Mutating a Minibinder Against a NUDIX Hydrolase

The surface that this binder covered, on a NUDIX hydrolase from Heliorestis, was made of strands bearing aromatic and charged side chains, a short stretch of helix, and a hydrophobic loop just beyond it. The binder was a miniprotein of 83 residues. All structures and outcomes described here were computed, not measured, with each effect obtained by comparing predicted interfaces.

Target sequence: MFRHRMRAAAILVNAQKQVLLIHHRHPRRQYHWLSPPGGGVEKGETIFEAAEREMLEECNLHCKAQKLLYVVEWLDEVRKIHHLELYIQVQYLAGTLQKGRDPEVDEKDQMIFDCFFMTEKEIRAAILPVYPTILRNQFWQDYERNFQNHQVYLGREVEEL

Starting binder sequence: SEEEENLKLVIDYLEEIAKYLKKGDISLTIGKHFIKAIIDIVKNSGESLRKYKEELEKMLKAKDKNEIIKMIEELLKKIKKDN

Computed backbone of the complex, before any changes:
């Protein structure tokens, strides 16, 4: 039986046209991946508030949510979770990029391994999986058009493992 | 086996990093971030892979793309000769 989870993630593009990505590591498997900062929407939060909170927690950045860019669904078959993932355009306000960590978890068990900005070319050439997969393709055209008339609902994400 | 899969993964990642550094598709900084992922895999593997940890860590100190590419290619030769 699948339970449902809303995940809000922040898409931040800097002046050099680089996207902020979290380098994630599974604590028990040899599995690494890249995706924008984000996490579960908490009780009483909007998706914009969740994206702003996650940027502070995971990256030490204060930001202002601007626009819902994409909606993606995917199934975590192992944990039996049906994710609804919402990607939110954010504007940088303040702070210096610093990887977050869970203070109750030893360094070897941290899910957040690193964080950094990547260009379009670097994302297309990434050796690790990048989610959402639109970051490797149509995202950059949507960005250059300032997200005018872009497709918001992207449907089901396919795992690249 | 898991060790064989990790060995194949390490080789594939190193080859791709070197390729994309040569093509200019990734920066030295991003290449080093990917090397850090390989270090994590290797240090959590058996001794047959863990023995390469120090050579990988030296790559993080490389000053330019040519230096790190040469280090990657030398390590690849060593891994393939050892296995």
């Amino acid at each position: 039986m699948f339970r449902h989870r809303m995940r809000a993630a922040a898409i931040l593009v800097n002046a050099q046209k680089q996207v902020l990505l979290i380098h994630h590591r599974h604590p028990r498997r040899q599995y690494h991946w890249l995706s924008p900062p984000g996490g579960g929407v908490e009780k009483g939060e909007t998706i914009f508030e969740a994206a702003e909170r996650e940027m502070l927690e995971e990256c030490n950045l204060h930001c202002k949510a601007q626009k819902l860019l994409y909606v993606v669904e995917w199934l975590d078959e192992v944990r039996k979770i049906h994710h609804l993932e919402l990607y939110i355009q954010v504007q940088y306000l303040a702070g210096t990029l610093q990887k977050g960590r869970d203070p109750e978890v030893d360094e070897k068990d941290q899910m957040i391994f690193d964080c950094f900005f990547m260009t379009e070319k670097e994302i297309r050439a990434a050796i690790l999986p990048v989610y959402p997969t639109i970051l490797r393709n149509q995202f950059w055209q949507d960005y250059e058009r300032n997200f005018q008339n872009h497709q918001v609902y992207l449907g089901r994400e396919v795992e690249e493992l | 086996s898991e060790e064989e899969e990790n060995l194949k993964l390490v080789i594939d990642y190193l080859e791709e990093i070197a390729k994309y550094l040569k093509k200019g598709d990734i920066s030295l900084t991003i290449g080093k971030h990917f090397i850090k992922a390989i270090i994590d895999i290797v240090k959590n593997s058996g001794e047959s892979l863990r023995k390469y940890k120090e050579e990988l860590e030296k790559m993080l100190k490389a000053k330019d793309k040519n230096e790190i590419i040469k280090m990657i290619e030398e390590l690849l030769k060593k891994i393939k000769k050892d296995n």

In the starting model, Y13, I17 and Y20 of the binder's first helix lay against target residues A125, I127 and L128. The binder's loop, D25 to S27, met K121 and E122 on the target's helix. Its second helix supplied I30, H33, F34, K36, A37 and D40, which reached from the target's hydrophobic loop across the strands to R25 and H32. Each step mutated the current lead, the best design up to that point, and was compared with it.

Step 1 introduced Y20R/F34L, which was predicted to be highly detrimental to binding. Binder Y20 had rested on target A125, and binder F34 on target A126, I127 and L128. The variant could not be placed on the target with confidence, so its contacts were unknown. Losing two aromatic rings beside a hydrophobic loop may have been costly, but the two effects could not be separated.

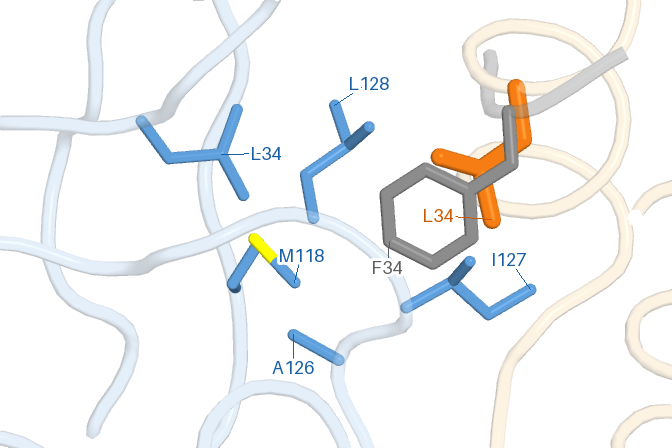
Binder mutation F34L near target A126, I127 and L128, with the old side chain in gray, the new one in orange and target residues in blue, as in all the close-ups. The close-ups each come from a single predicted structure, whose polar contacts are dashed; the text goes by what most predictions agree on, which may be fewer bonds.

In step 2, the D40L variant seemed in the model to bind less strongly than the current lead. The aspartate, in the second helix, had formed a salt bridge with target R25 and a hydrogen bond with target H32. Leucine still packed against target H32 and F113 but could make neither polar bond. The loss suggested that this site needed more than a side chain of suitable size.

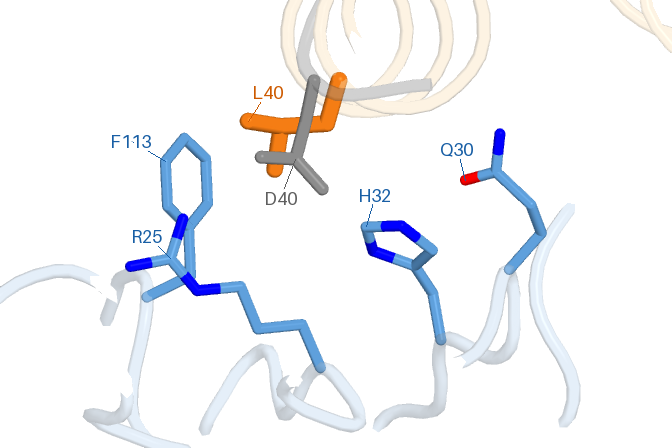
Binder mutation D40L with target R25, Q30, H32 and F113.

The K36Q/I41L change of step 3 appeared to hurt predicted binding badly. Glutamine at binder position 36 stayed against target F113 but gave up the lysine's salt bridge to target D114. Binder I41 had only grazed target Q30 and H32, and leucine made no lasting contact. Binder K43 also came close to the like charge of target R25. Any of these differences could have contributed.

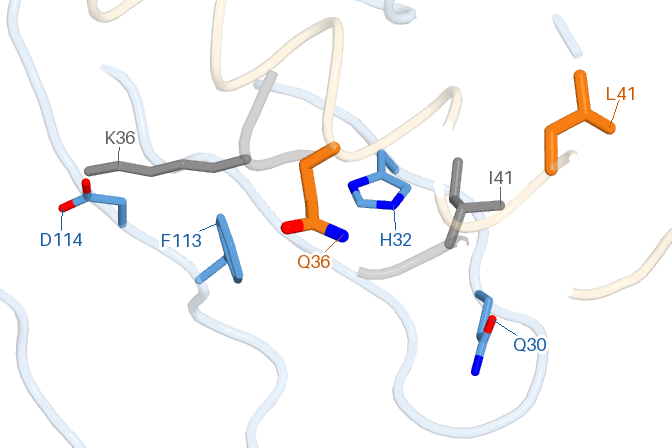
Binder mutations K36Q/I41L with target Q30, H32, F113 and D114.

In step 4, F34Y was predicted to be neutral for binding. The tyrosine ring kept the packing on target I127 and L128, lost that on A126, and added a hydrogen bond to the backbone of I127. The site apparently accepted a second kind of aromatic ring, though the extra bond brought no clear gain. Phenylalanine was retained.

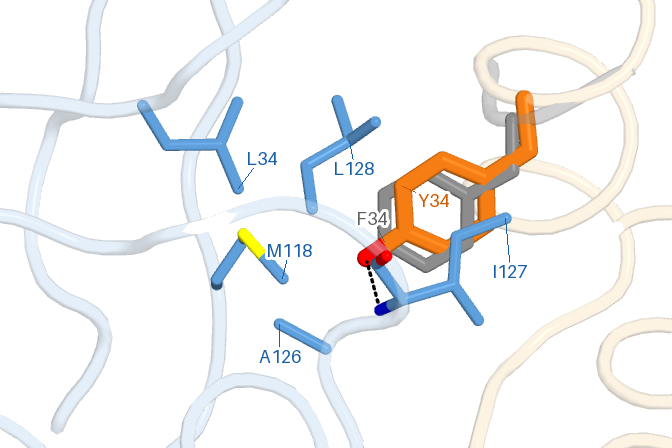
Binder mutation F34Y with target A126, I127 and L128.

Step 5 produced the D25E/H33M variant, which was expected to bind far less strongly than the current lead. In the binder's loop, the longer glutamate only brushed target K121, against which the aspartate had packed. In the second helix, methionine lay against target H23 and F116 but lost the histidine's hydrogen bond to target D114. Leaving that carboxylate without its partner was one plausible cost.

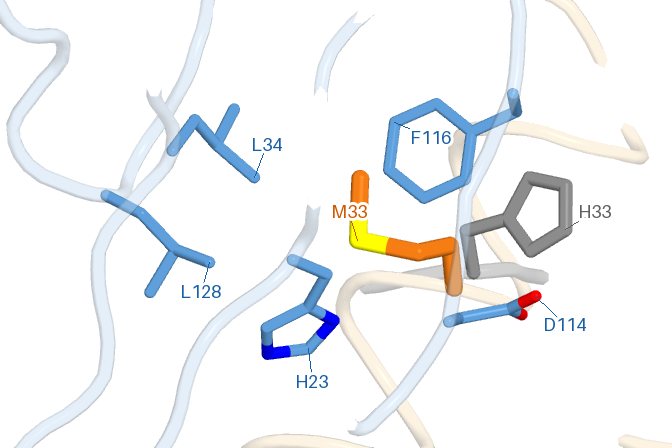
Binder mutation H33M with target H23, D114 and F116.

The N6S change of step 6 seemed to do essentially nothing to predicted binding. The asparagine, early in the first helix, had hardly reached target Q30, whereas serine formed a hydrogen bond with it. Such a bond at the edge of an interface competes with water and may be worth little. The mutation was not kept.

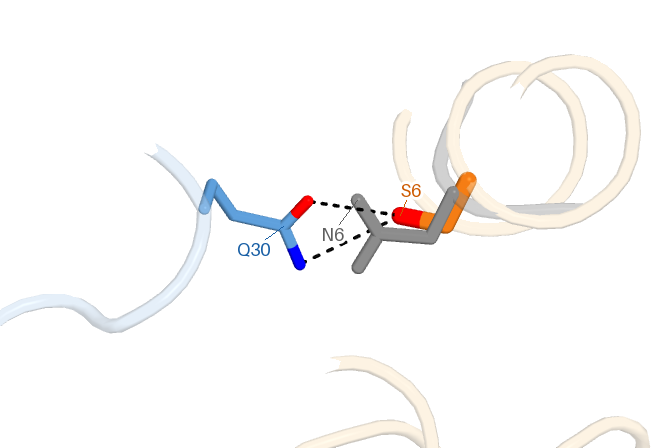
Binder mutation N6S with target Q30.

Applied in step 7, Y13V/H33S was predicted to be detrimental. Binder Y13 had spanned target I127 and L128, but the smaller valine reached only I127. Serine at binder position 33 preserved the contacts with target D114 and F116 and added a hydrogen bond to target H23. The lost packing at position 13 was therefore the more visible defect, although the pair did not establish it as the cause.

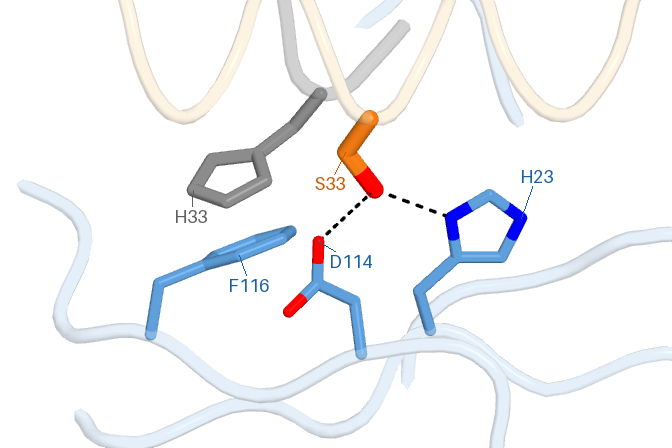
Binder mutation H33S with target H23, D114 and F116.

In step 8, the modelled I26Y/F34D variant bound much less strongly than the current lead. Tyrosine in the binder's loop extended the isoleucine's contact with target E122 to A125 and A126, and hydrogen-bonded to the backbone of I127. Aspartate at binder position 34, however, touched only I127. Placing a charge against the hydrophobic loop may have outweighed the new contacts, or the tyrosine may itself have been unfavorable.

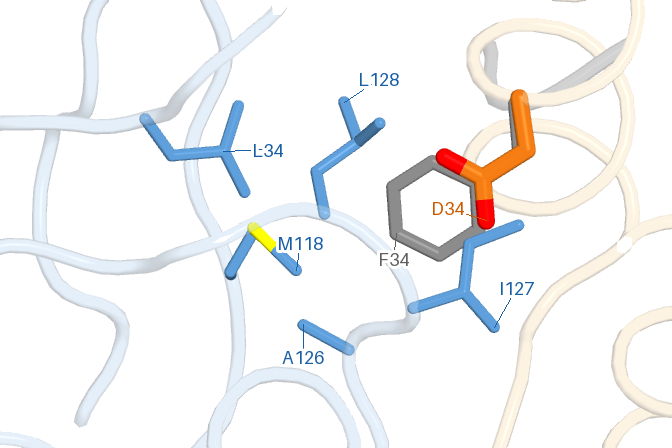
Binder mutation F34D with target A126, I127 and L128.

The L7R/E16Q change of step 9 seemed to help predicted binding. Both positions lay in the first helix, and neither leucine nor arginine at position 7 made steady contact with the target. Glutamine at position 16 packed against target I127, which the glutamate had scarcely touched. A neutral amide may sit more easily beside a hydrophobic residue than a carboxylate does, but an indirect effect of L7R remained possible. Both mutations entered the current lead.

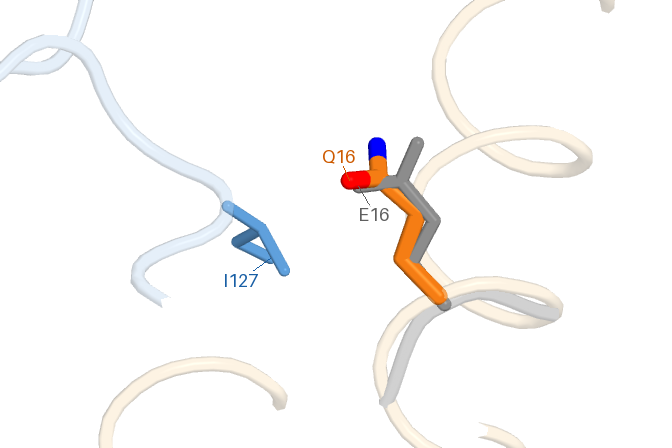
Binder mutation E16Q with target I127.

In step 10, Y20A was predicted to be beneficial. Alanine gave up the tyrosine's contact with target A125 and made no steady contact of its own. Meanwhile binder D25 settled against A125, and binder I41 against target Q30. Removing the bulky ring may have let the binder seat itself better. Y20A was carried forward, showing that a residue can touch the target without being the best choice for its position.

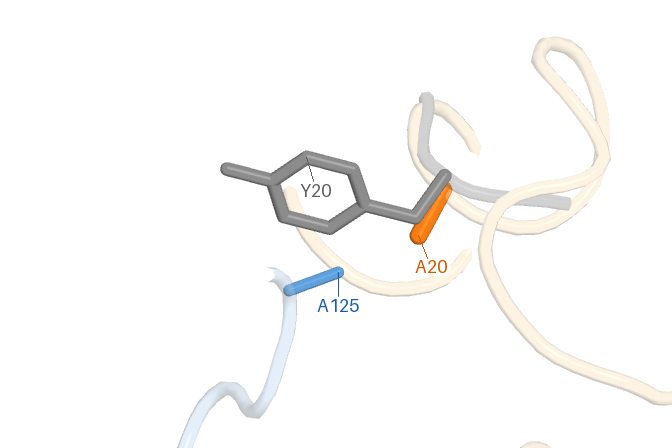
Binder mutation Y20A with target A125.

The Y13L variant of step 11 was computed to bind less strongly than the current lead. Like valine earlier, leucine kept the contact with target I127 and lost the one with L128. This time no second mutation clouded the comparison. Hydrophobic character alone was apparently insufficient, and the reach of the tyrosine ring seemed to matter.

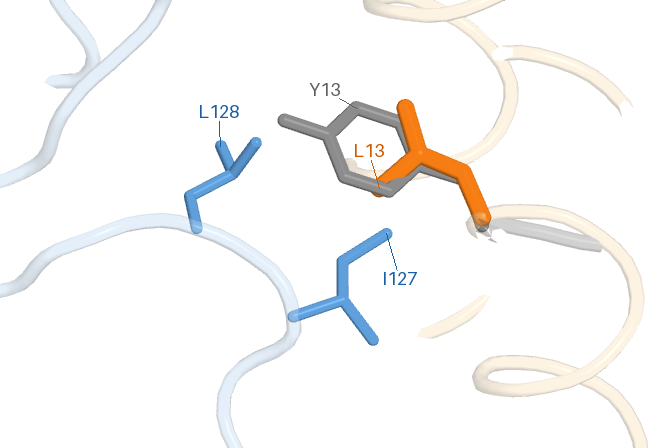
Binder mutation Y13L with target I127 and L128.

In step 12, the L9E/D25Y change appeared to hurt predicted binding severely. Glutamate in the first helix lost the leucine's marginal contact with target Q30, and binder I41 also left that residue. Tyrosine in the loop packed on target K121 and A125, just as the aspartate had. These modest differences did not explain so large a decline.

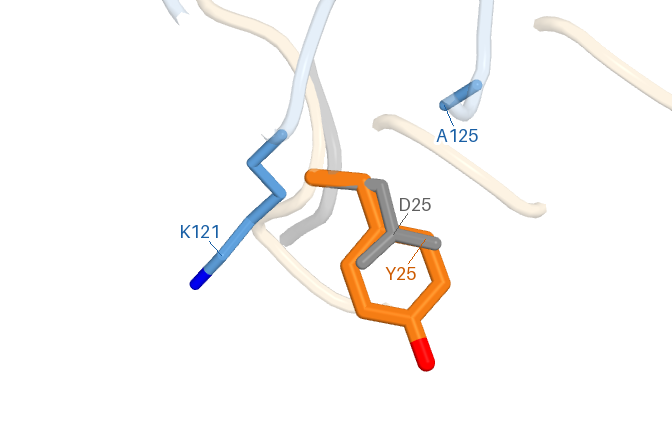
Binder mutation D25Y with target K121 and A125.

Step 13 applied H33I/D40N, which was predicted to be strongly detrimental. Isoleucine at binder position 33 stayed on target F116 but could not hydrogen-bond to D114. Asparagine at binder position 40 kept the hydrogen bond to target H32 but, being uncharged, lost the salt bridge to R25. Two charged target residues thus lost partners at once, a likely reason for the result, though the share of each was unknown.

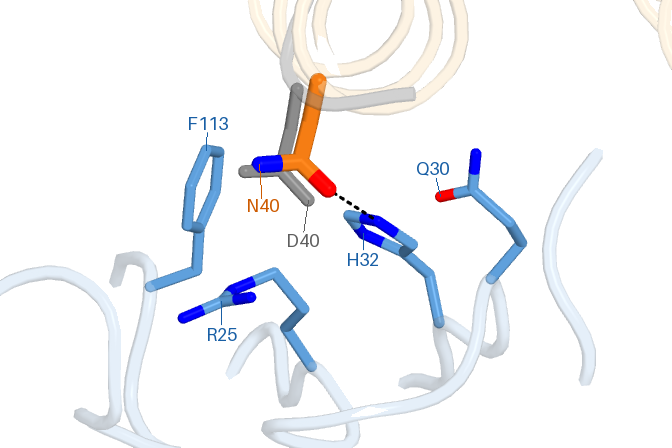
Binder mutation D40N with target R25, H32 and F113.

In step 14, the I26Q/K36Y variant seemed in the model to bind far less strongly than the current lead. Glutamine in the binder's loop traded packing on target E122 for a hydrogen bond to its backbone. Tyrosine at binder position 36 lay against target F113 but, like glutamine there earlier, offered D114 no salt bridge. Neither effect was isolated.

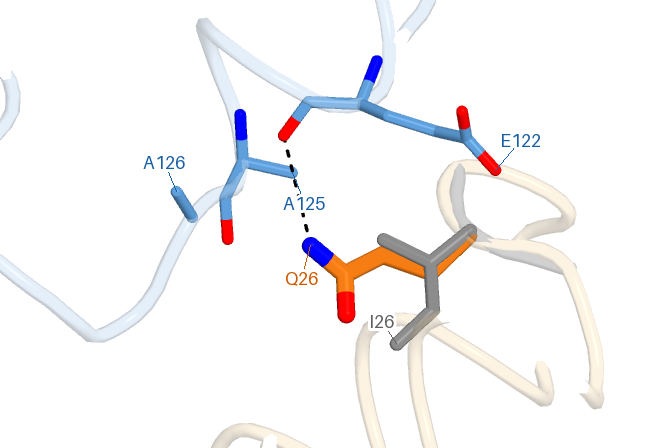
Binder mutation I26Q with target E122, A125 and A126.

The S27L/A37G change of step 15 seemed to do great harm to predicted binding. Leucine in the binder's loop kept the backbone hydrogen bond to target E122 but lost the one made by the serine side chain. Glycine lacked the methyl group with which binder A37 had packed on target H32, and binder D40 lost its hydrogen bond to that histidine. Glycine also tends to destabilize helices, which may have added to the damage.

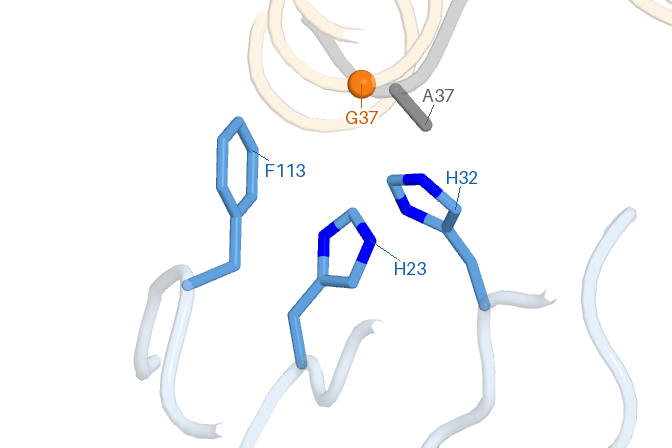
Binder mutation A37G with target H23, H32 and F113.

Applied alone in step 16, I26D was predicted to be detrimental. The isoleucine had packed against target E122, whereas the aspartate made only glancing contact with E122 and A125. A short, negatively charged side chain probably suited this spot poorly, since it offered little nonpolar surface and lay near a glutamate.

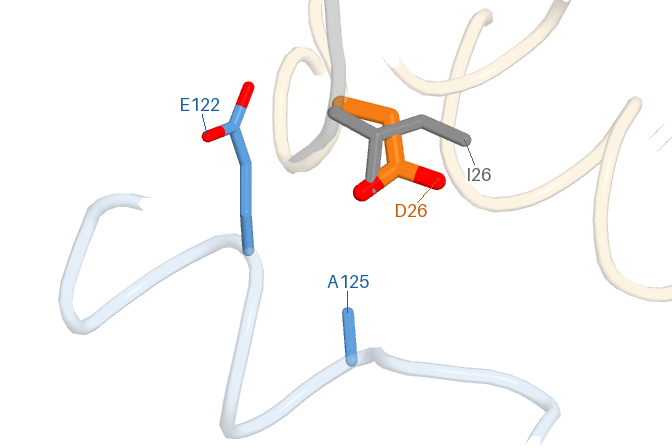
Binder mutation I26D with target E122 and A125.

The I41F variant of step 17 was expected to bind less strongly than the current lead. Phenylalanine kept the packing on target Q30 and added a backbone hydrogen bond to it. Farther away, however, binder Y13 lost target L128 and binder D25 lost target A125. The larger ring may have shifted the binder, making a local gain at the expense of contacts elsewhere.

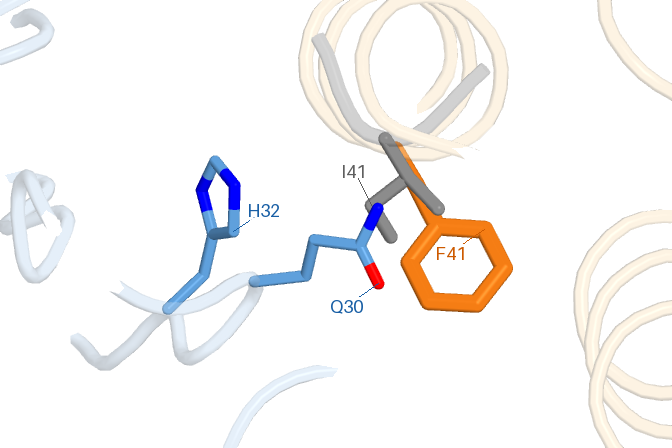
Binder mutation I41F with target Q30 and H32.

In step 18, the I17L/H33K change seemed to help predicted binding. Leucine in the first helix drew back from target I127. Lysine in the second helix replaced the histidine's hydrogen bond to target D114 with a salt bridge while still packing on F116. Binder F34, A37 and I41 also gained contacts with target L34, L128 and H32, respectively. The charge pair was an attractive explanation, but I17L might equally have eased the fit. Both mutations were kept.

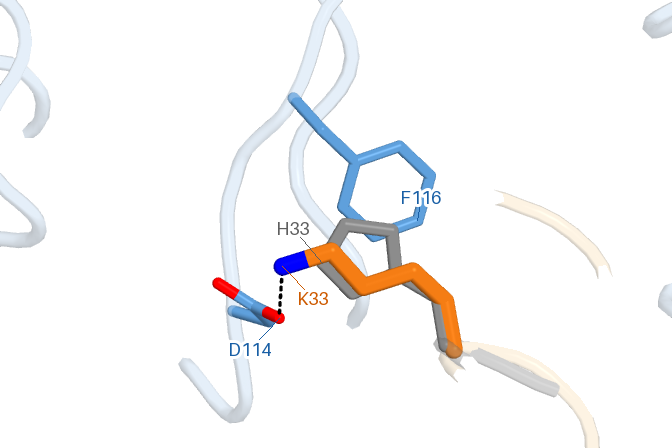
Binder mutation H33K with target D114 and F116.

The best design overall thus carried L7R/E16Q/I17L/Y20A/H33K. Its interface was modelled with confidence, and it was predicted to bind far better than the starting design.

Final binder sequence: SEEEENRKLVIDYLEQLAKALKKGDISLTIGKKFIKAIIDIVKNSGESLRKYKEELEKMLKAKDKNEIIKMIEELLKKIKKDN

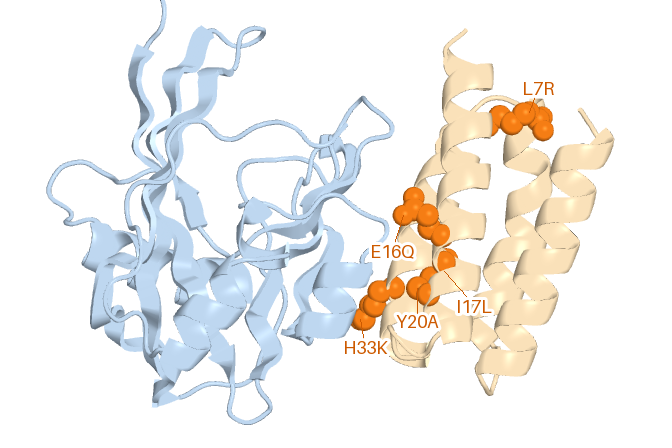
The final complex, with the target in pale blue, the binder in pale orange and the side chains that differ from the start as orange spheres.

Taken together, the predictions favored aromatic side chains against the target's hydrophobic loop: tyrosine at binder position 13 to span I127 and L128, and phenylalanine or tyrosine at 34. Nearby, they favored alanine over tyrosine at 20 and, as part of a pair, glutamine at 16. Around target E122, the preferred binder had isoleucine at 26 and a hydrogen-bonding serine at 27. Binder I30 also packed there and on target F116 and M118, but was never varied.

Across the strands, the predictions favored complementary charges, with aspartate at binder position 40 for target R25 and H32, and lysine at 33 for target D114. Binder K36 remained against target F113, though its salt bridge was absent from the final model, and A37 fitted against target H32. The support for positions 27, 33, 36 and 37 came only from paired mutations. The changes to avoid, on this computed evidence, were smaller aliphatic residues at 13, a negative charge at 26, a bulky ring at 41, and loss of the charge at 40 or, less certainly, of the polar partner for target D114.